Client: The target is a fibronectin type III domain-containing protein from Bacteroidota.

Target sequence: MIKFTAFVVIVALRIMYQPSPAQKDIAPFASPSPLPTTTISAPAKLISIDGSIKNNKVILNWEVGDNETADQFEVEKSTDGKNYIMAALVFGTDKSETDKYQFYEKAGSQRFLYRIKLINKDRKTEYSTVVEINPNV

Starting minibinder: NDDSESFILFEKGKRIRIFYNKKPLSVEVEREDEYGAYLRIKNEFYARKLKRYLERNGYEVEELDEDGLYWYVTKKQ

In silico complex, binder last:
Amino acid sequence: MIKFTAFVVIVALRIMYQPSPAQKDIAPFASPSPLPTTTISAPAKLISIDGSIKNNKVILNWEVGDNETADQFEVEKSTDGKNYIMAALVFGTDKSETDKYQFYEKAGSQRFLYRIKLINKDRKTEYSTVVEINPNV
Amino acid sequence: NDDSESFILFEKGKRIRIFYNKKPLSVEVEREDEYGAYLRIKNEFYARKLKRYLERNGYEVEELDEDGLYWYVTKKQ
């Protein structure tokens, strides 16, 4: 049995904090400014989801607010509402404001419950409401 | 069911469809071995997102070509 440890390539792009003589010639800085706060976009959130069957395909559409912070989605499906499997991975588009997403797959004869798991860039997750797709009604 | 819209998460036999911007993506699994898979990435627009996804999920991605579109992907540690 052989174990390998992967090496991480570190890209250390240091912001220039060069140790200069302590501001000898100039007015000593503005007030100690806080480091620039990273502009924090609001967390992405699921606005709506709908689903239908058309031309023997299940089609899910969902809408995301504050979309810039959406990292990815996992489309999950279940036959019993308790055990979900991942049907697809969907990457976020990084567009600002609101954006819309779509997933499709072949419909079969089996009823499924679908939901979308939103994964934000800060790693927090949110689930959509559940959409029932029943090819027999 | 064809491999043009599938992606394998290096647990033997698993495949996941991937979508970006309302379209399914094509990632070619050129071959697999006991520890990993060789992937040919056809579109660089999603390559960075896919690489980040894999690394976050416990995989190591080794780029085999200068363009960063041919990878050997293995399970970390």
């Amino acid at each position: 049995m052989i174990k390998f440890t992967a090496f991480v390539v570190i890209v250390a792009l240091r912001i220039m904090y060069q140790p200069s003589p302590a501001q000898k010639d100039i007015a000593p800085f503005a007030s100690p400014s806080p480091l620039p706060t990273t502009t924090i976009s609001a967390p992405a959130k699921l606005i709506s989801i709908d689903g239908s069957i058309k031309n023997n395909k299940v089609i899910l559409n969902w809408e995301v607010g504050d979309n810039e912070t959406a990292d990815q989605f996992e489309v999950e499906k279940s036959t019993d509402g308790k055990n979900y499997i991942m049907a697809a991975l969907v990457f976020g588009t990084d567009k600002s404001e609101t954006d819309k997403y779509q997933f499709y797959e072949k419909a079969g004869s089996q009823r499924f419950l679908y939901r979308i798991k939103l994964i934000n860039k800060d790693r927090k997750t949110e689930y959509s409401t559940v959409v029932e797709i029943n090819p027999n009604v | 069911n064809d491999d043009s819209e599938s992606f394998i998460l290096f647990e033997k036999g698993k495949r996941i469809r991937i979508f970006y911007n309302k379209k399914p993506l094509s990632v070619e699994v050129e071959r697999e071995d006991e520890y990993g898979a060789y992937l040919r990435i056809k579109n660089e627009f999603y390559a960075r997102k896919l690489k980040r996804y894999l690394e976050r999920n416990g995989y190591e991605v080794e780029e085999l070509d200068e363009d960063g579109l041919y990878w050997y992907v293995t399970k970390k540690q």

Consultant: Every structure and binding outcome here is a prediction, with no affinity measurement behind it.

Client: What happens on mutating the binder's tyrosine 20 to histidine?

Consultant: Computed binding goes down. Either ring at this loop position lies against the target's Phe91, and histidine adds a hydrogen bond to the neighbouring Gly92 backbone. However, the binder shifts and its Arg56 leaves the target's Arg123, which may offset that gain. The starting design remains the template, the design on which each new candidate is built.

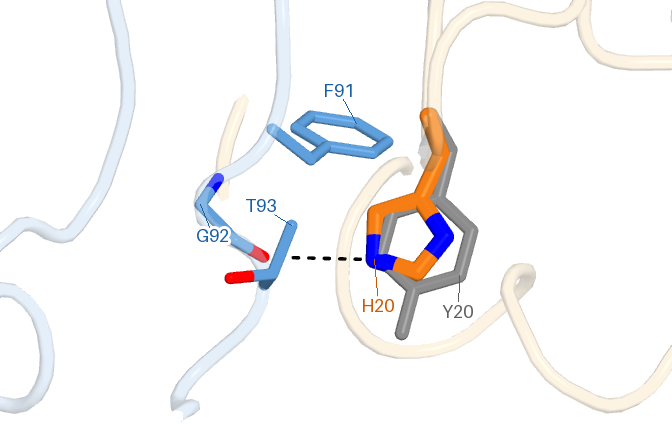
Binder tyrosine 20 (gray) to histidine (orange), with the target's Phe91, Gly92 and Thr93 in blue. Throughout, dashed lines are the polar contacts of just the one model drawn; the text counts only contacts that most of the models share.

Client: And tyrosine 20 to leucine?

Consultant: This candidate is less likely to bind than the template, by the model. Leucine still meets the target's Phe91, but the binder's Leu25 no longer does. Tyrosine's larger ring may better support the packing here.

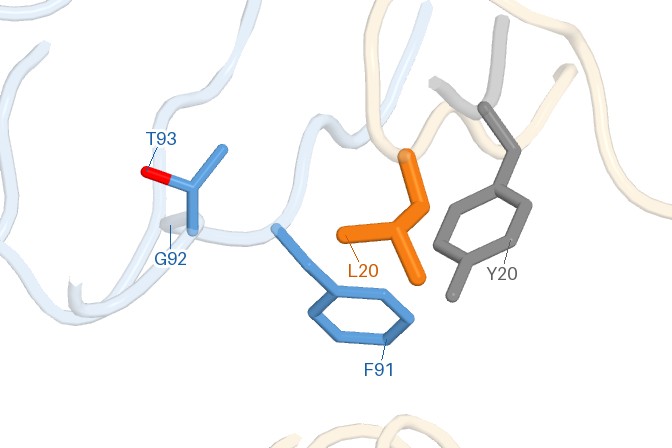
Binder tyrosine 20 to leucine, beside target Phe91, Gly92 and Thr93.

Client: What about glutamate 60 to methionine?

Consultant: Computed binding holds about level. The binder moves somewhat, but neither side chain at this position on its third strand keeps a lasting contact with the target.

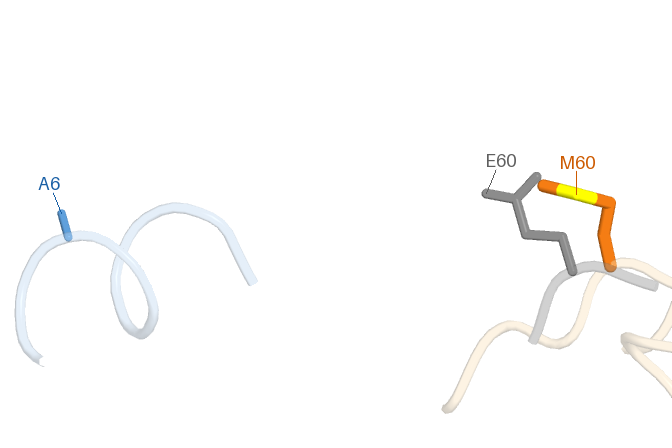
Binder glutamate 60 to methionine, with target Ala6.

Client: How does arginine 17 to proline fare?

Consultant: It is about as likely to bind, by the model, so the template stays. This loop position keeps its backbone hydrogen bond with the target's Leu89, while trading a hydrogen bond to the target's Tyr104 backbone for packing against its Ala87 and Ala88. The binder shifts, and its Arg56 parts from target Arg123. Gains and losses may cancel.

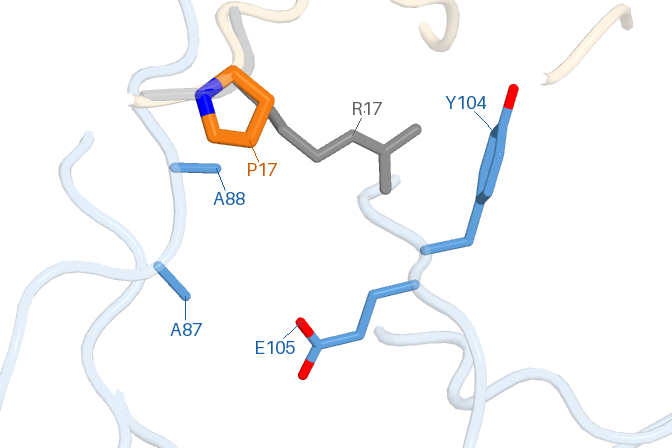
Binder arginine 17 to proline, with target Ala87, Ala88, Tyr104 and Glu105.

Client: What does isoleucine 18 to valine do?

Consultant: There is little change in computed binding. Valine is a carbon smaller, yet still reaches the target's hydrophobic Leu89 and Phe91 from the loop. The binder resettles, bringing its Tyr20 against target Thr93.

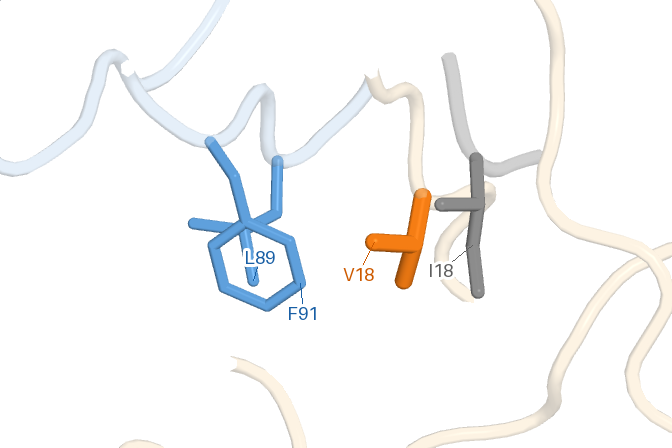
Binder isoleucine 18 to valine, beside target Leu89 and Phe91.

Client: Suppose isoleucine 18 to glycine comes with lysine 22 to leucine?

Consultant: Computed binding goes down. Glycine has no side chain to cover the target's Leu89 and Phe91, and only grazes its Met86. Further along the loop, Leu22 gives up lysine's packing against target Lys100 and Gln102 for a faint contact with target Tyr104. The binder docks differently, and this candidate cannot separate the mutations' effects.

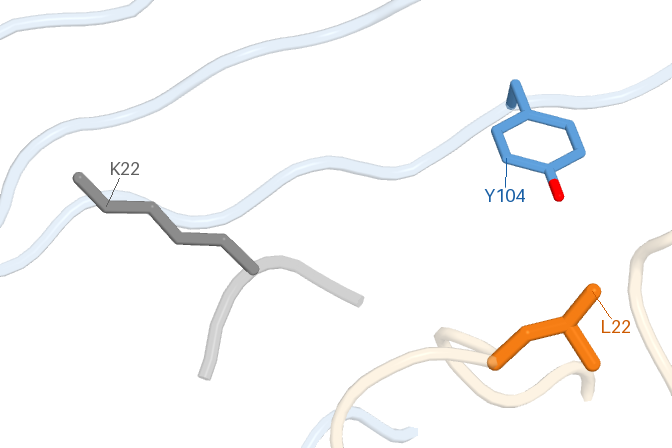
Binder lysine 22 to leucine near target Tyr104, with the old binder overlaid on the new pose.

Client: How about tyrosine 53 to methionine with arginine 56 to lysine?

Consultant: By the model, the pair makes binding less likely. Both sit in the binder's first helix. Methionine keeps the target's Leu89 and Phe91 but loses its Gln72. Lysine preserves the salt bridge to target Asp71, while losing both the packing and the like-charge proximity with target Arg123. Reduced packing in the shifted pose may outweigh any relief of repulsion, though either mutation could be responsible.

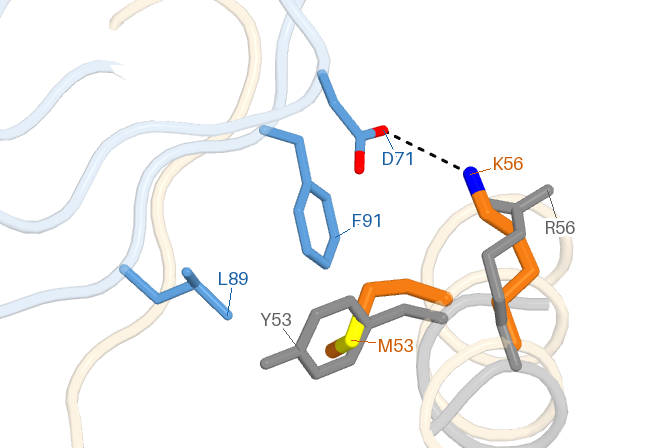
Binder tyrosine 53 to methionine and arginine 56 to lysine, with target Asp71, Leu89 and Phe91 and the old binder overlaid on the new pose.

Client: And glutamate 60 to asparagine?

Consultant: Computed binding is essentially unchanged. Neither residue engages the target steadily, so the charge at this strand position seems to matter little.

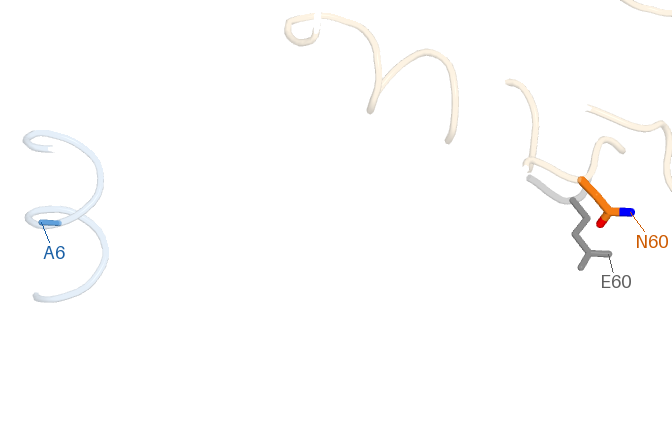
Binder glutamate 60 to asparagine, with target Ala6.

Client: What comes of isoleucine 18 to arginine plus leucine 25 to tyrosine?

Consultant: The model makes this candidate less likely to bind. Both original loop residues rest on the target's Phe91, and neither replacement does. In a different docking arrangement, Arg18 lies against target Ala88 and bonds backbone to backbone with target Leu89, while Tyr25 just brushes target Leu13. Larger, more polar side chains may suit the Phe91 patch poorly, but their separate effects are unknown.

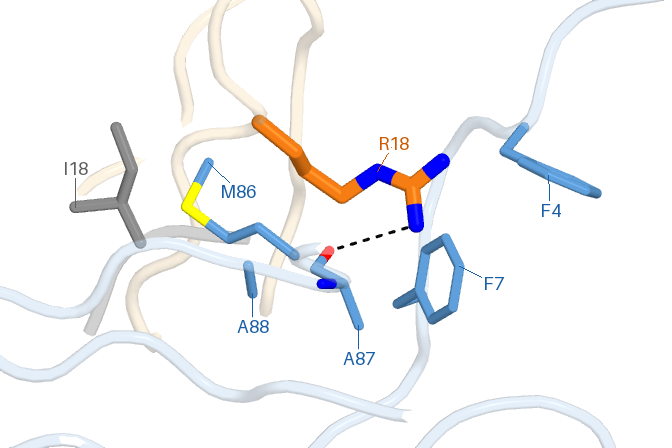
Binder isoleucine 18 to arginine, with target Phe4, Phe7, Met86, Ala87 and Ala88 and the old binder overlaid on the new pose.

Client: What if lysine 22 to leucine is paired with glutamate 60 to methionine?

Consultant: That sends computed binding down. Leu22 keeps the target's Gln102 but exchanges its Lys100 for Tyr101, and Met60 has no stable partner on the target. Since the methionine alone is neutral, the leucine is the likelier cause. Lysine's long, flexible chain and charged tip may better suit this fairly polar surface.

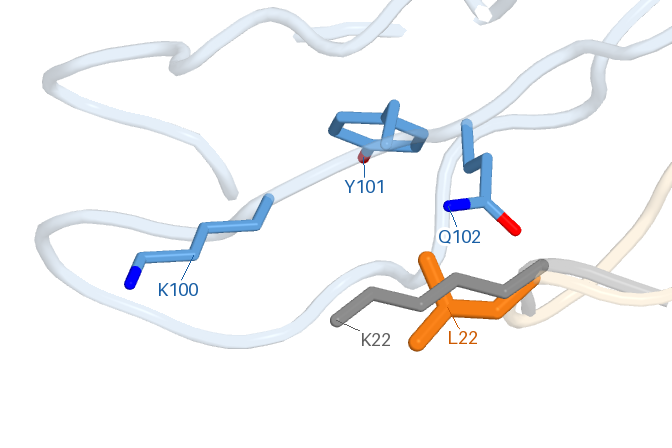
Binder lysine 22 to leucine, beside target Lys100, Tyr101 and Gln102.

Client: And isoleucine 16 to leucine together with isoleucine 18 to leucine?

Consultant: Binding is about equally likely, by the model. In the loop, Leu16 retains the target's Met86 and Ala88, while Leu18 keeps target Leu89 but loses Phe91. As the binder shifts, its Tyr46 replaces its Tyr53 against that ring, and its Tyr20 reaches target Thr93, which may compensate.

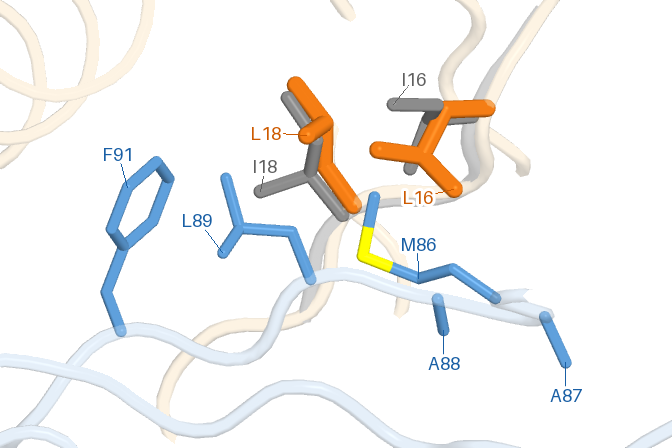
Binder isoleucines 16 and 18 to leucine, with target Met86, Ala87, Ala88, Leu89 and Phe91.

Client: What is the effect of leucine 25 to valine?

Consultant: Computed binding stays roughly where it is. The shorter loop residue loses its hold on the target's Phe91, and a shift separates binder Ile18 from target Leu89 and binder Tyr53 from target Phe91. The contacts do not explain why these losses are tolerated.

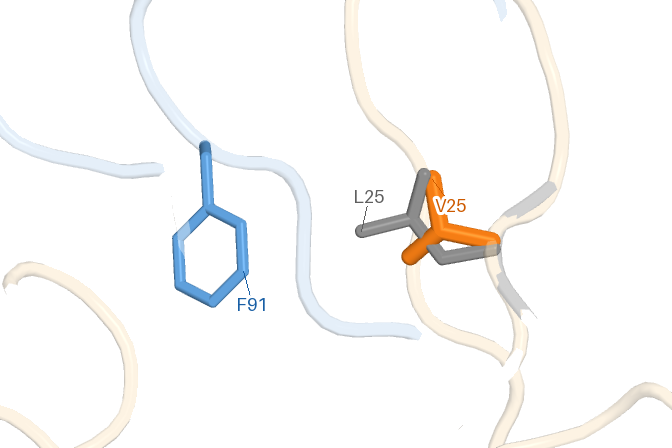
Binder leucine 25 to valine, with target Phe91.

Client: How about phenylalanine 19 to glutamine with arginine 52 to alanine?

Consultant: This candidate is far less likely to bind, by the model. In the binder's loop, Phe19 nestles against the target's Ala88, Val90, Phe103 and Tyr104, and bonds backbone to backbone with its Leu89 and Phe91. Of these partners, glutamine keeps only Phe103 and Leu89, though it adds a hydrogen bond to the target's Tyr104 backbone. In the first helix, Ala52 cannot make arginine's salt bridge to target Asp71, and the binder shifts. A polar side chain probably suits the hydrophobic patch poorly, but either mutation could contribute to the drop.

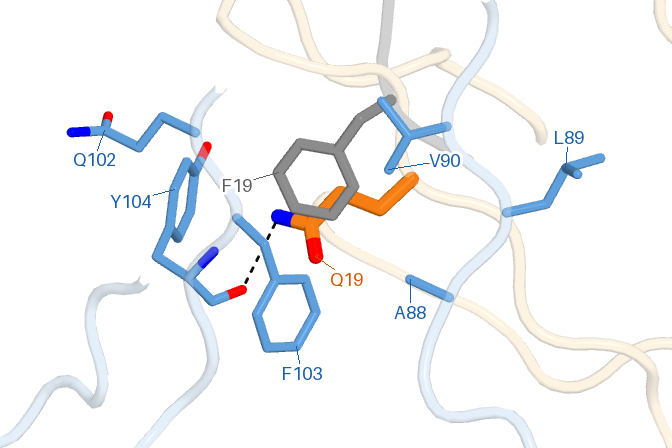
Binder phenylalanine 19 to glutamine, with target Ala88, Leu89, Val90, Gln102, Phe103 and Tyr104.

Client: And leucine 25 to isoleucine?

Consultant: Computed binding goes up, and this candidate becomes the template. Isoleucine only skims the target's Phe91, where leucine packs against it, and the binder's Ile16 loses target Ala88 as the pose adjusts. The contacts therefore do not account for the gain. An effect on the loop's shape is possible, but speculative.

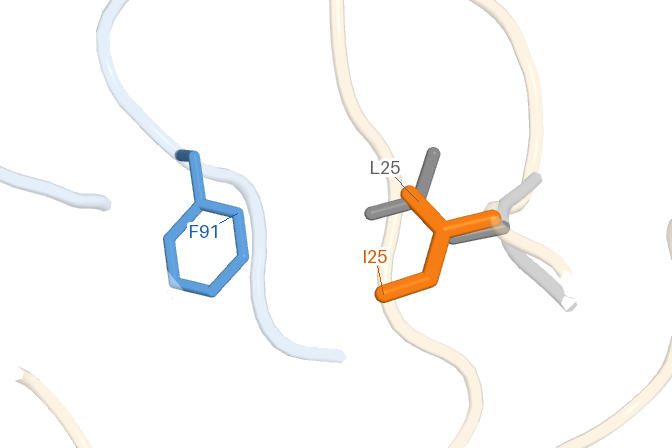
Binder leucine 25 to isoleucine, with target Phe91.

Client: What about arginine 17 to proline combined with tyrosine 20 to histidine?

Consultant: This candidate is more likely to bind, by the model, and both mutations join Ile25 in the template. Pro17 gives up the hydrogen bond to the target's Tyr104, fits against its Ala87 and Ala88, and keeps the backbone bond with its Leu89. His20 touches target Thr93 as well as Phe91, and the binder adopts a different pose. On the starting design, proline alone is neutral and histidine alone unfavorable, so the benefit seems to depend on their combination, on Ile25, or on both. Proline's rigid ring may help set the loop's new arrangement.

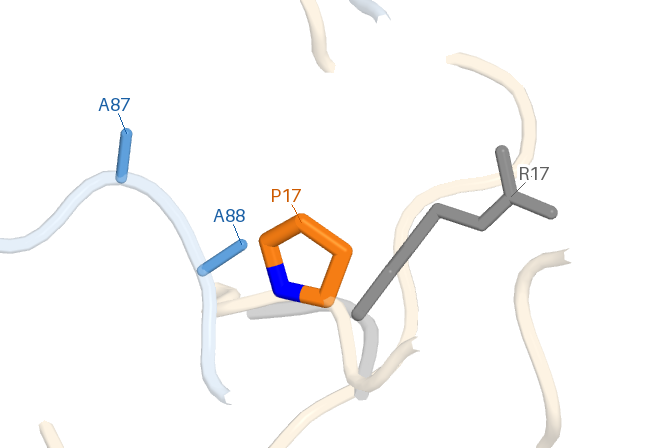
Binder arginine 17 to proline beside target Ala87 and Ala88, with the old binder overlaid on the new pose.

Client: How does isoleucine 18 to valine fare on this template?

Consultant: Computed binding goes down sharply, so isoleucine stays. Valine still meets the target's Leu89 and Phe91, but the binder shifts: its helix residue Phe45 leaves target Phe91, and its Arg48 loses a salt bridge to target Asp94. The same mutation is neutral on the starting design, suggesting that this pose relies more on isoleucine's bulk to position the helix.

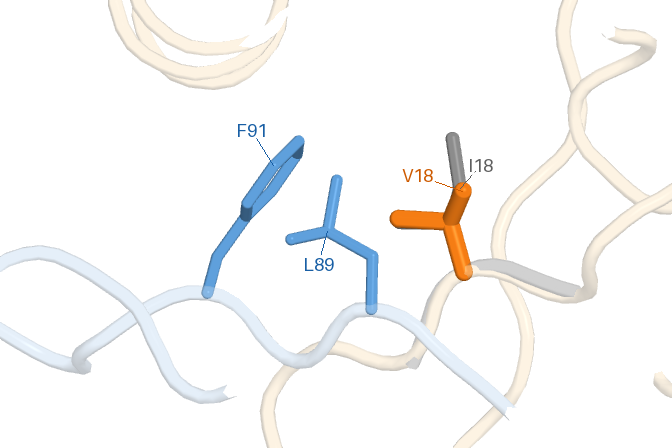
Binder isoleucine 18 to valine, with target Leu89 and Phe91.

Client: Which design comes out best overall?

Consultant: The one carrying arginine 17 to proline, tyrosine 20 to histidine and leucine 25 to isoleucine. By the model, it is far more likely to bind than the start, and its interface is predicted with confidence.

Final sequence: NDDSESFILFEKGKRIPIFHNKKPISVEVEREDEYGAYLRIKNEFYARKLKRYLERNGYEVEELDEDGLYWYVTKKQ

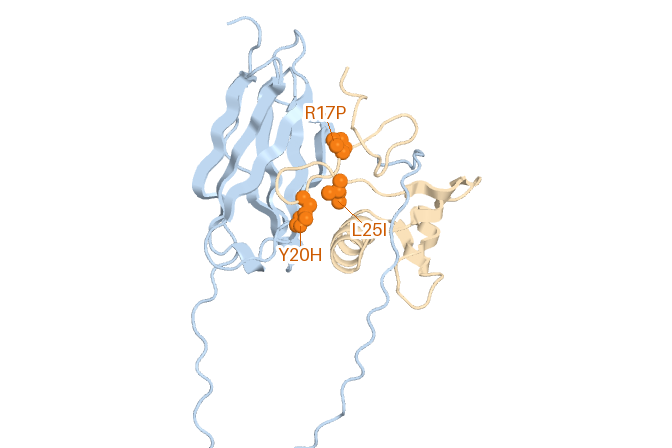
The whole final complex, with the target pale blue, the binder pale orange and the mutated side chains as orange spheres.

Client: What does this target want from a binder?

Consultant: The predictions favor a loop that pairs with the target's strand, through backbone hydrogen bonds from binder Pro17 to target Leu89 and from binder Phe19 to target Leu89 and Phe91. They favor hydrophobic side chains at binder positions 16 to 19, especially isoleucine at 18 and probably an aromatic ring at 19. The target's Phe91 is the hub, surrounded by the binder's Ile18, His20, Ile25, Phe45, Tyr46 and Lys49. Beside it, positive helix residues at 48, 49, 52 and 56 meet the target's Asp71 and Asp94, while lysine appears preferable to leucine at binder position 22.

They disfavor candidates that strip hydrophobic packing from binder position 18 or 19, and show little response at 60. Preferences at 17, 18 and 20 depend on the rest of the design, so a mutation is worth reassessing whenever the pose changes.